Student: A glutamate sits among methionines and valines on a helical face of our target, the ATP-dependent Clp protease adapter protein ClpS from Hyella patelloides.

The target sequence is: MTLGTSIAKKSSTSTIRKPAPRYKVLLHNDDFNSMEYVVETLMKTVSGMTQPQAVNIMMETHNSGVGLVITCALEHAEFYCETLCNHGLTSTIEPDE

The starting nanobody is: QVQLQESGGGLVQAGGSLRLSCAASGSLTFLSPKGWYRQAPGKEREFVAAIGFLGSTDYADSVKGRFTISRDNAKNTVYLQMNSLKPEDTAVYYCAVNSRTRVPRTYWGQGTQVTVSS

Folding the sequences together gives this model.
Amino acid sequence: MTLGTSIAKKSSTSTIRKPAPRYKVLLHNDDFNSMEYVVETLMKTVSGMTQPQAVNIMMETHNSGVGLVITCALEHAEFYCETLCNHGLTSTIEPDE
Amino acid sequence: QVQLQESGGGLVQAGGSLRLSCAASGSLTFLSPKGWYRQAPGKEREFVAAIGFLGSTDYADSVKGRFTISRDNAKNTVYLQMNSLKPEDTAVYYCAVNSRTRVPRTYWGQGTQVTVSS
């Protein structure tokens, strides 16, 4: 009995080549946070984000009401979203279809 | 550690023009509102002009129509074009940067002298 049930492990699905699910981390406009604070917080939160990238996201968020911060695996998207919210920004995640 | 360096002051005849410049340093200060204040001897420092990152401006009544503030965000520099200068404009002019990060504060330059002779 033990040997038959152990064959159906999750690792066997790794032989099927399908893309890992990706998630968009979104930033939503707010009237409380300064442009400097938004850019500063993005750069401190998102690994590898450059100042020009953070400024562009801040401007997109300001102009359109929402900006795309990054697209990444679910675990990282959840971390980024939670961290941005803990710093007083408004962030959500959604699947990247 | 924001540093501000004013330039462009000097002696000018009444009715003349000067252009002040203020180069700022420091992370993210190119996003900050910037402005000019002035202080004549024996007087309090007074507001002259301010400009926001997206170009919105404000002026003291005493300089409207004569002074124009502008900024170059790529150079992190703010300018004050002063036209139709009067002896009453004689003062030390100070650049100011209003940084609104986690530790908000206003940074001041050392000042540049403007002297308008009649």

How does the binder meet that glutamate?

Tutor: Every structure here is modelled, and every verdict on binding is computed rather than measured. Numbering runs sequentially along each chain, with no antibody scheme. The glutamate is target E36. It forms a salt bridge with binder R100 in CDR3 and a hydrogen bond with binder S32 in CDR1. Nearby, leucines and phenylalanines from CDR1 and CDR2 cover a patch that includes target M35, V39 and V55. Each round starts from the best design so far, the template.

Student: Suppose we make the replacements S99->G and R102->H in CDR3. Is that an upgrade for binding?

Tutor: No, a large predicted downgrade. In the template, S99 only grazes target E36, while R102 lies against target Y37 and hydrogen-bonds to H87 and, through the backbone, E40. The variant has no reliable pose. Glycine may loosen the loop and histidine may lack reach, but their effects can't be separated.

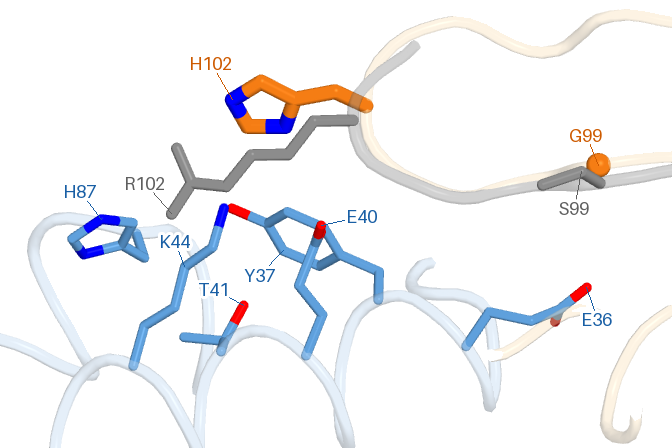
S99->G and R102->H near target E36, Y37, E40 and H87, with old side chains gray, new ones orange and target residues blue. Only one of the repeated predictions is pictured each time, with dashes for its possible hydrogen bonds; the text counts only contacts that most of the models share.

Student: Might L28->M, in CDR1, be expected to bind more poorly?

Tutor: Yes, much poorer binding is expected. L28 nestles against target V39, E40 and Q51, and with methionine the binder can't be placed confidently. Both side chains are hydrophobic, which suggests that leucine's shape matters.

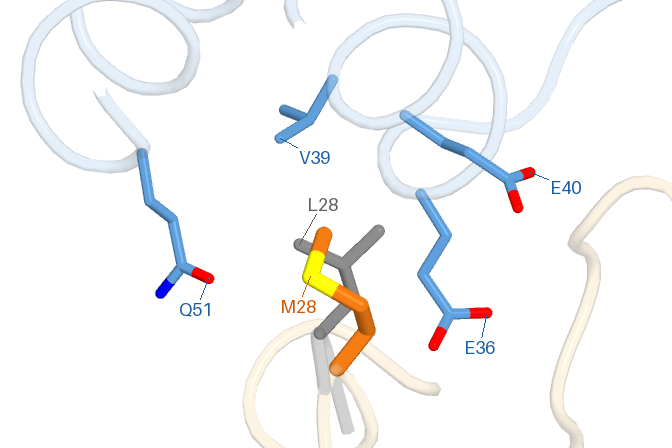
L28->M beside target V39, E40 and Q51.

Student: After F53->M in CDR2 and S99->K, does the binder hold on more or less avidly?

Tutor: Far less avidly, by prediction. F53 rests on target M35 and S99 skims E36, but the new residues' contacts are uncertain. Losing a flat ring against methionine could hurt, though the lysine could also be responsible.

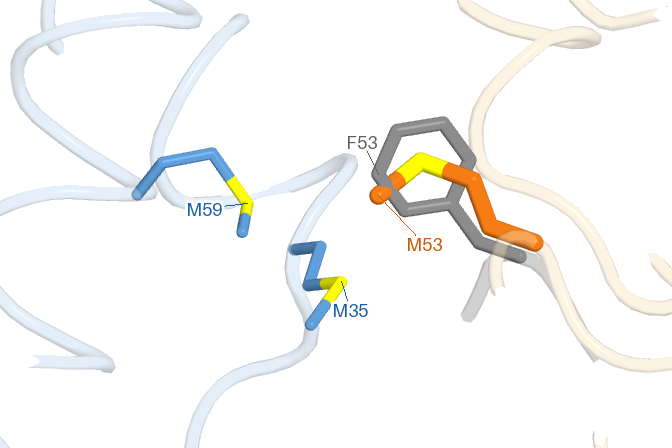
F53->M near target M35 and M59, overlaid on the template's pose.

Student: Would F30->N in CDR1, together with R100->L, be an upgrade?

Tutor: No, a steep computed downgrade, with no dependable pose. F30 covers target Q51 and V55, and R100 has backbone hydrogen bonds to target S34 and E36 besides its salt bridge. Asparagine offers little nonpolar surface and leucine has no charge, so either could be costly.

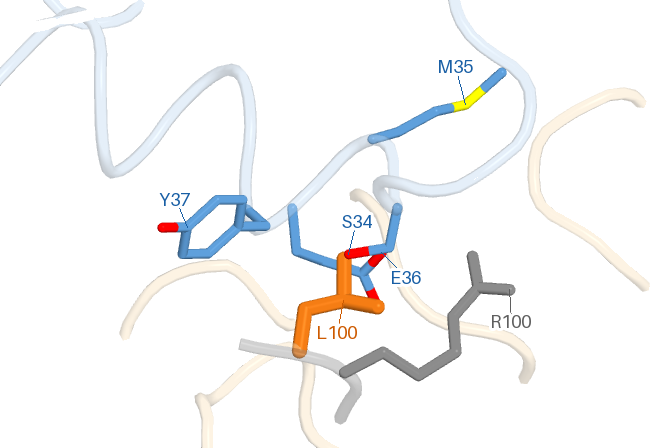
R100->L near target S34 and E36, overlaid on the template's pose.

Student: Should F30->I alone bind more poorly?

Tutor: Yes, far more poorly in the prediction. The ring that lies on target Q51 and V55 is gone, and isoleucine's placement is unresolved. A shorter, branched side chain probably can't span the same surface.

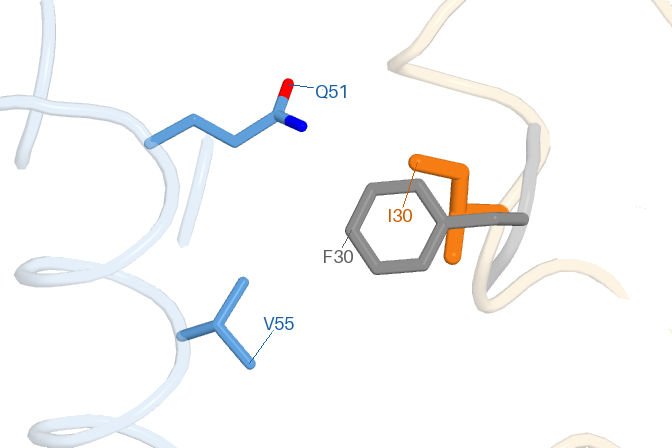
F30->I beside target Q51 and V55, overlaid on the template's pose.

Student: With F30->L and R100->N, is binding more or less avid?

Tutor: Much less avid, the modelling suggests. This removes both the ring on target V55 and the charge paired with E36, and no clear arrangement emerges. The pair can't tell us whether leucine alone is tolerated.

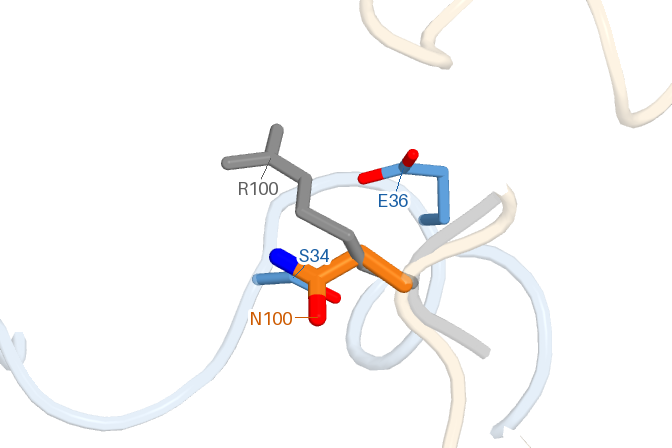
R100->N in the double replacement, with target S34 and E36.

Student: Suppose only R100->N goes in. An upgrade?

Tutor: No, a predicted downgrade, and the pose is uncertain. Short, neutral asparagine can't reproduce the salt bridge to target E36. The drop is milder than in the previous round, implying that F30->L adds harm of its own there.

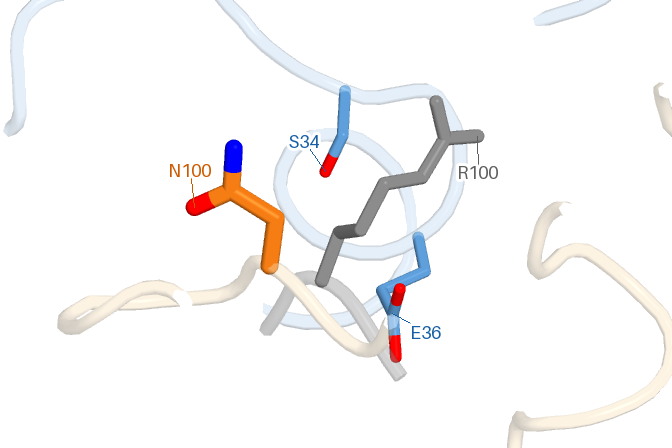
R100->N alone, with target S34 and E36.

Student: Might L28->P with F53->A be expected to bind more poorly?

Tutor: Yes, a severe loss is expected. The template's L28 touches target V39, E40 and Q51, and its F53 touches M35, whereas the variant has no convincing fit. Proline constrains the backbone and alanine removes the ring, so both loops may suffer.

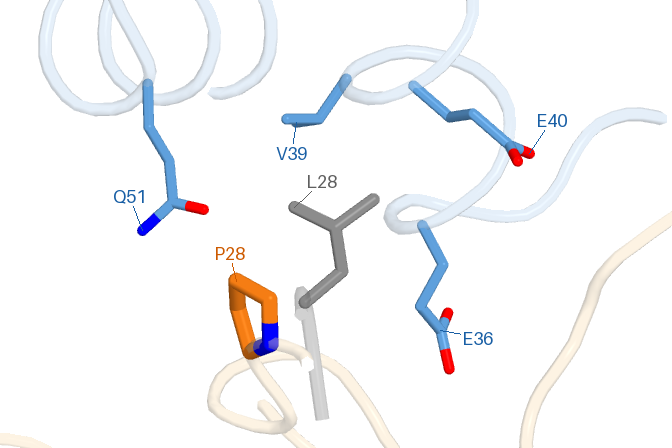
L28->P near target V39, E40 and Q51, overlaid on the template's pose.

Student: After F53->V and R100->N, does it bind more or less avidly?

Tutor: Far less avidly, as computed, with no trustworthy contacts to inspect. This fares worse than R100->N alone, so beyond the lost pairing with target E36, valine probably covers target M35 less well than phenylalanine does.

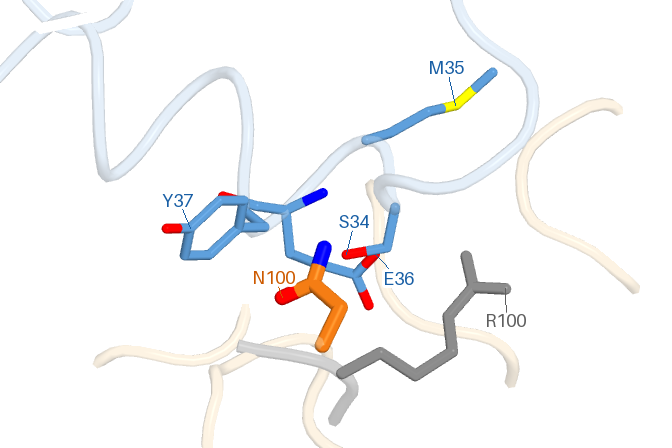
R100->N near target S34, M35 and E36, overlaid on the template's pose.

Student: Would swapping in T101->S and V103->I, both in CDR3, be an upgrade?

Tutor: No, the prediction is a downgrade. T101 leans on target E40, V103 has no lasting target contact, and the variant's position is in doubt. Threonine's methyl group may help the packing, or isoleucine may disturb the loop.

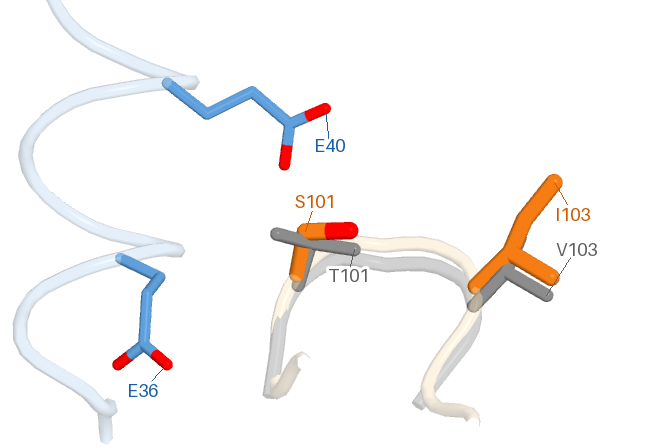
T101->S and V103->I with target E36 and E40.

Student: Is poorer binding expected from S27->Y and L28->I in CDR1?

Tutor: Yes, it is predicted to be much poorer. S27 just brushes target Q51, while L28 sits against V39, E40 and Q51. Neither new residue can be located reliably. Isoleucine branches closer to the backbone than leucine, so shape may again matter, but the bulky tyrosine is also a suspect.

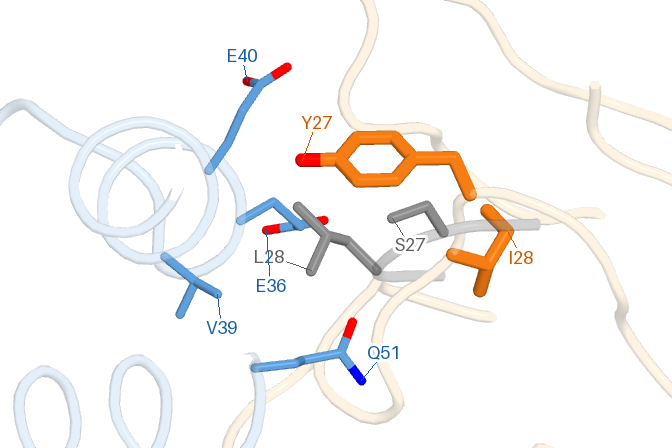
S27->Y and L28->I near target V39, E40 and Q51, overlaid on the template's pose.

Student: After L54->W in CDR2 and R100->Y, is binding more or less avid?

Tutor: Much less avid, the calculation says, and no pose is well supported. L54 fits against target M35 and H62, where tryptophan may be too large. Tyrosine also gives up the charge facing target E36, so the blame can't be assigned.

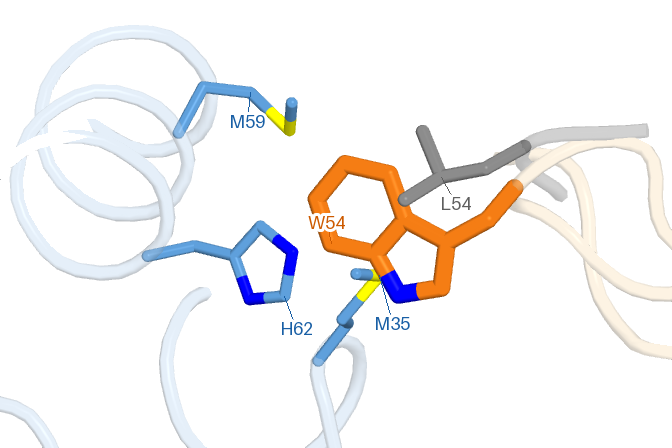
L54->W near target M35, M59 and H62, overlaid on the template's pose.

Student: Suppose someone swaps in S99->R. Is that an upgrade?

Tutor: Yes, a large predicted upgrade, and it becomes the template. Arginine only grazes target E36, just as serine does, so its contacts don't explain the gain. Positive charge near that glutamate might help. Yet the earlier variant with lysine here, alongside F53->M, does badly, so we can't say that any positive residue serves.

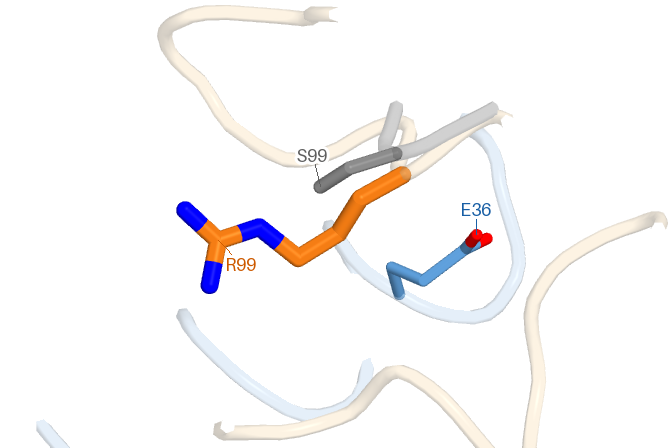
S99->R beside target E36.

Student: Might R99->P bind more poorly than this new template?

Tutor: Yes, far poorer binding is expected. The light touch on target E36 gives way to an uncertain pose. Proline removes the charge and a backbone hydrogen-bond donor, and it may distort CDR3 right beside binder R100.

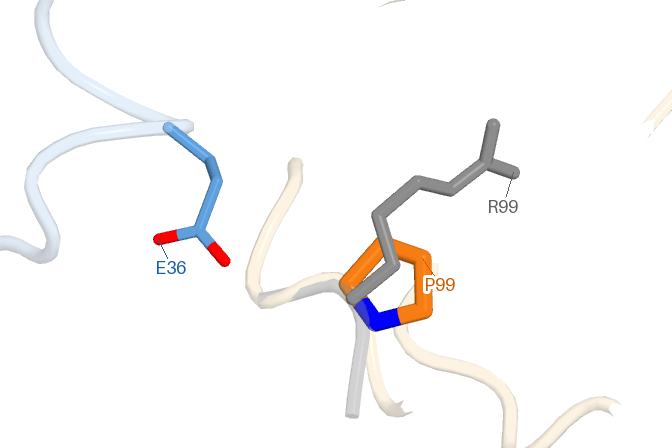
R99->P beside target E36.

Student: After R102->V, does the binder hold the target more or less avidly?

Tutor: Far less avidly, by prediction. Valine still rests against target Y37, but the backbone hydrogen bond to E40 disappears. A side chain can influence where the backbone lies, and valine plausibly shifts the loop out of bonding position.

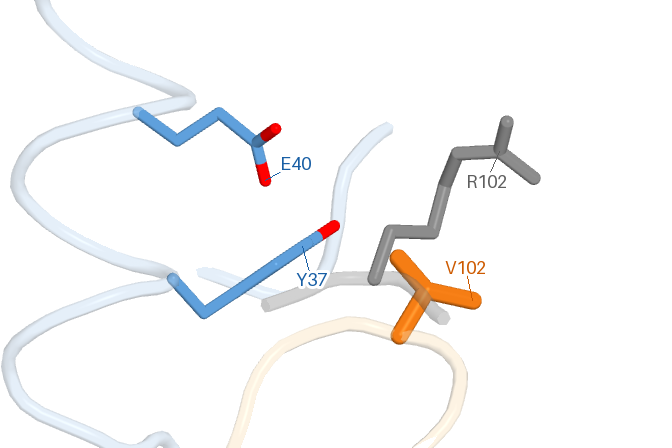
R102->V with target Y37 and E40.

Student: Would T106->I, in CDR3, be an upgrade?

Tutor: No, more of a wash in the modelling, so the template keeps threonine. Neither residue makes sustained contact with the target. Elsewhere, binder F53 loses a contact it has with target M59 in this template, at no evident net cost.

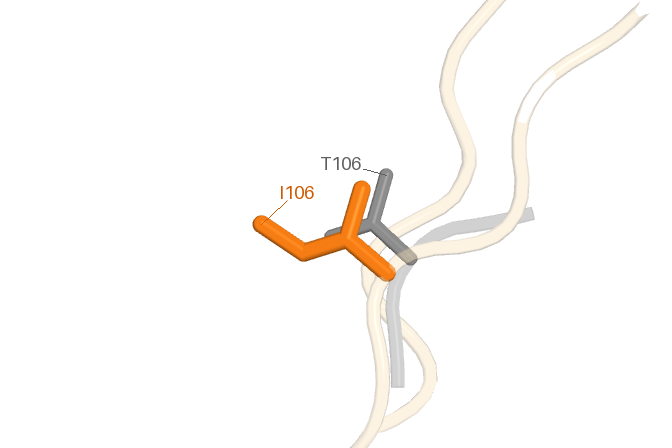
T106->I, with no target residue close enough to draw.

Student: Might G52->D with F53->Y, both in CDR2, be expected to bind more poorly?

Tutor: No, it is predicted to bind better, and both replacements enter the template. Position 52 has no steady contact with the target before or after, and tyrosine lies on target M35 and M59 as phenylalanine does. Aromatic rings suit methionine's polarizable sulfur, but these unchanged contacts don't explain the gain, and neither replacement can take sole credit.

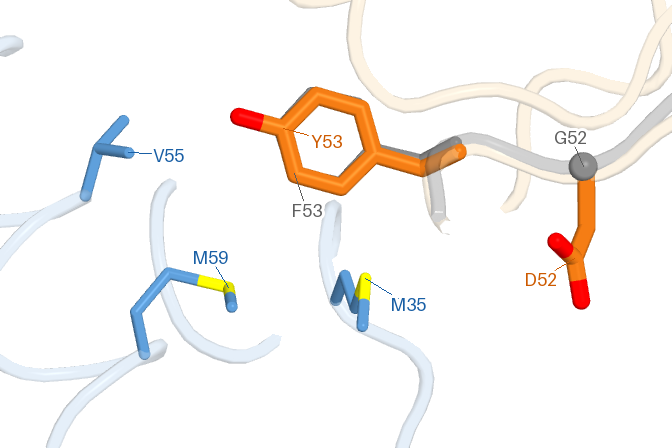
G52->D and F53->Y with target M35, V55 and M59.

Student: Which design is best overall?

Tutor: The one carrying G52->D, F53->Y and S99->R. Its predicted binding is far better than the starting design's, and its modelled interface is moderately confident.

Its sequence is: QVQLQESGGGLVQAGGSLRLSCAASGSLTFLSPKGWYRQAPGKEREFVAAIDYLGSTDYADSVKGRFTISRDNAKNTVYLQMNSLKPEDTAVYYCAVNRRTRVPRTYWGQGTQVTVSS

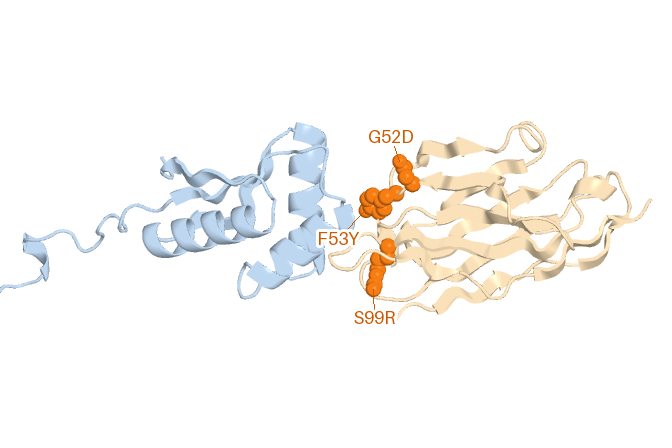
The whole final complex, with the target pale blue, the binder pale orange and the side chains that differ from the start as orange spheres.

Student: So what does this target want from a binder?

Tutor: The predictions favor polar partners for target E36, with closely fitted hydrophobic packing beside them. In CDR3, that means R100 for the salt bridge, R99 next to it, T101 against target E40, and R102 on target Y37 with its backbone bond to E40. In CDR1, they favor leucine at 28 and phenylalanine at 30. Binder L31 and S32 also meet E36, though no round tests them. In CDR2, they favor an aromatic ring at 53 over target M35 and M59, best as tyrosine paired with D52, while L54 reaches those methionines and target H62.

They argue against removing the charge at 100, or putting proline at 99 or valine at 102. They also warn against treating hydrophobic residues as interchangeable, since even L28->M and F30->I each bring a large loss in predicted binding.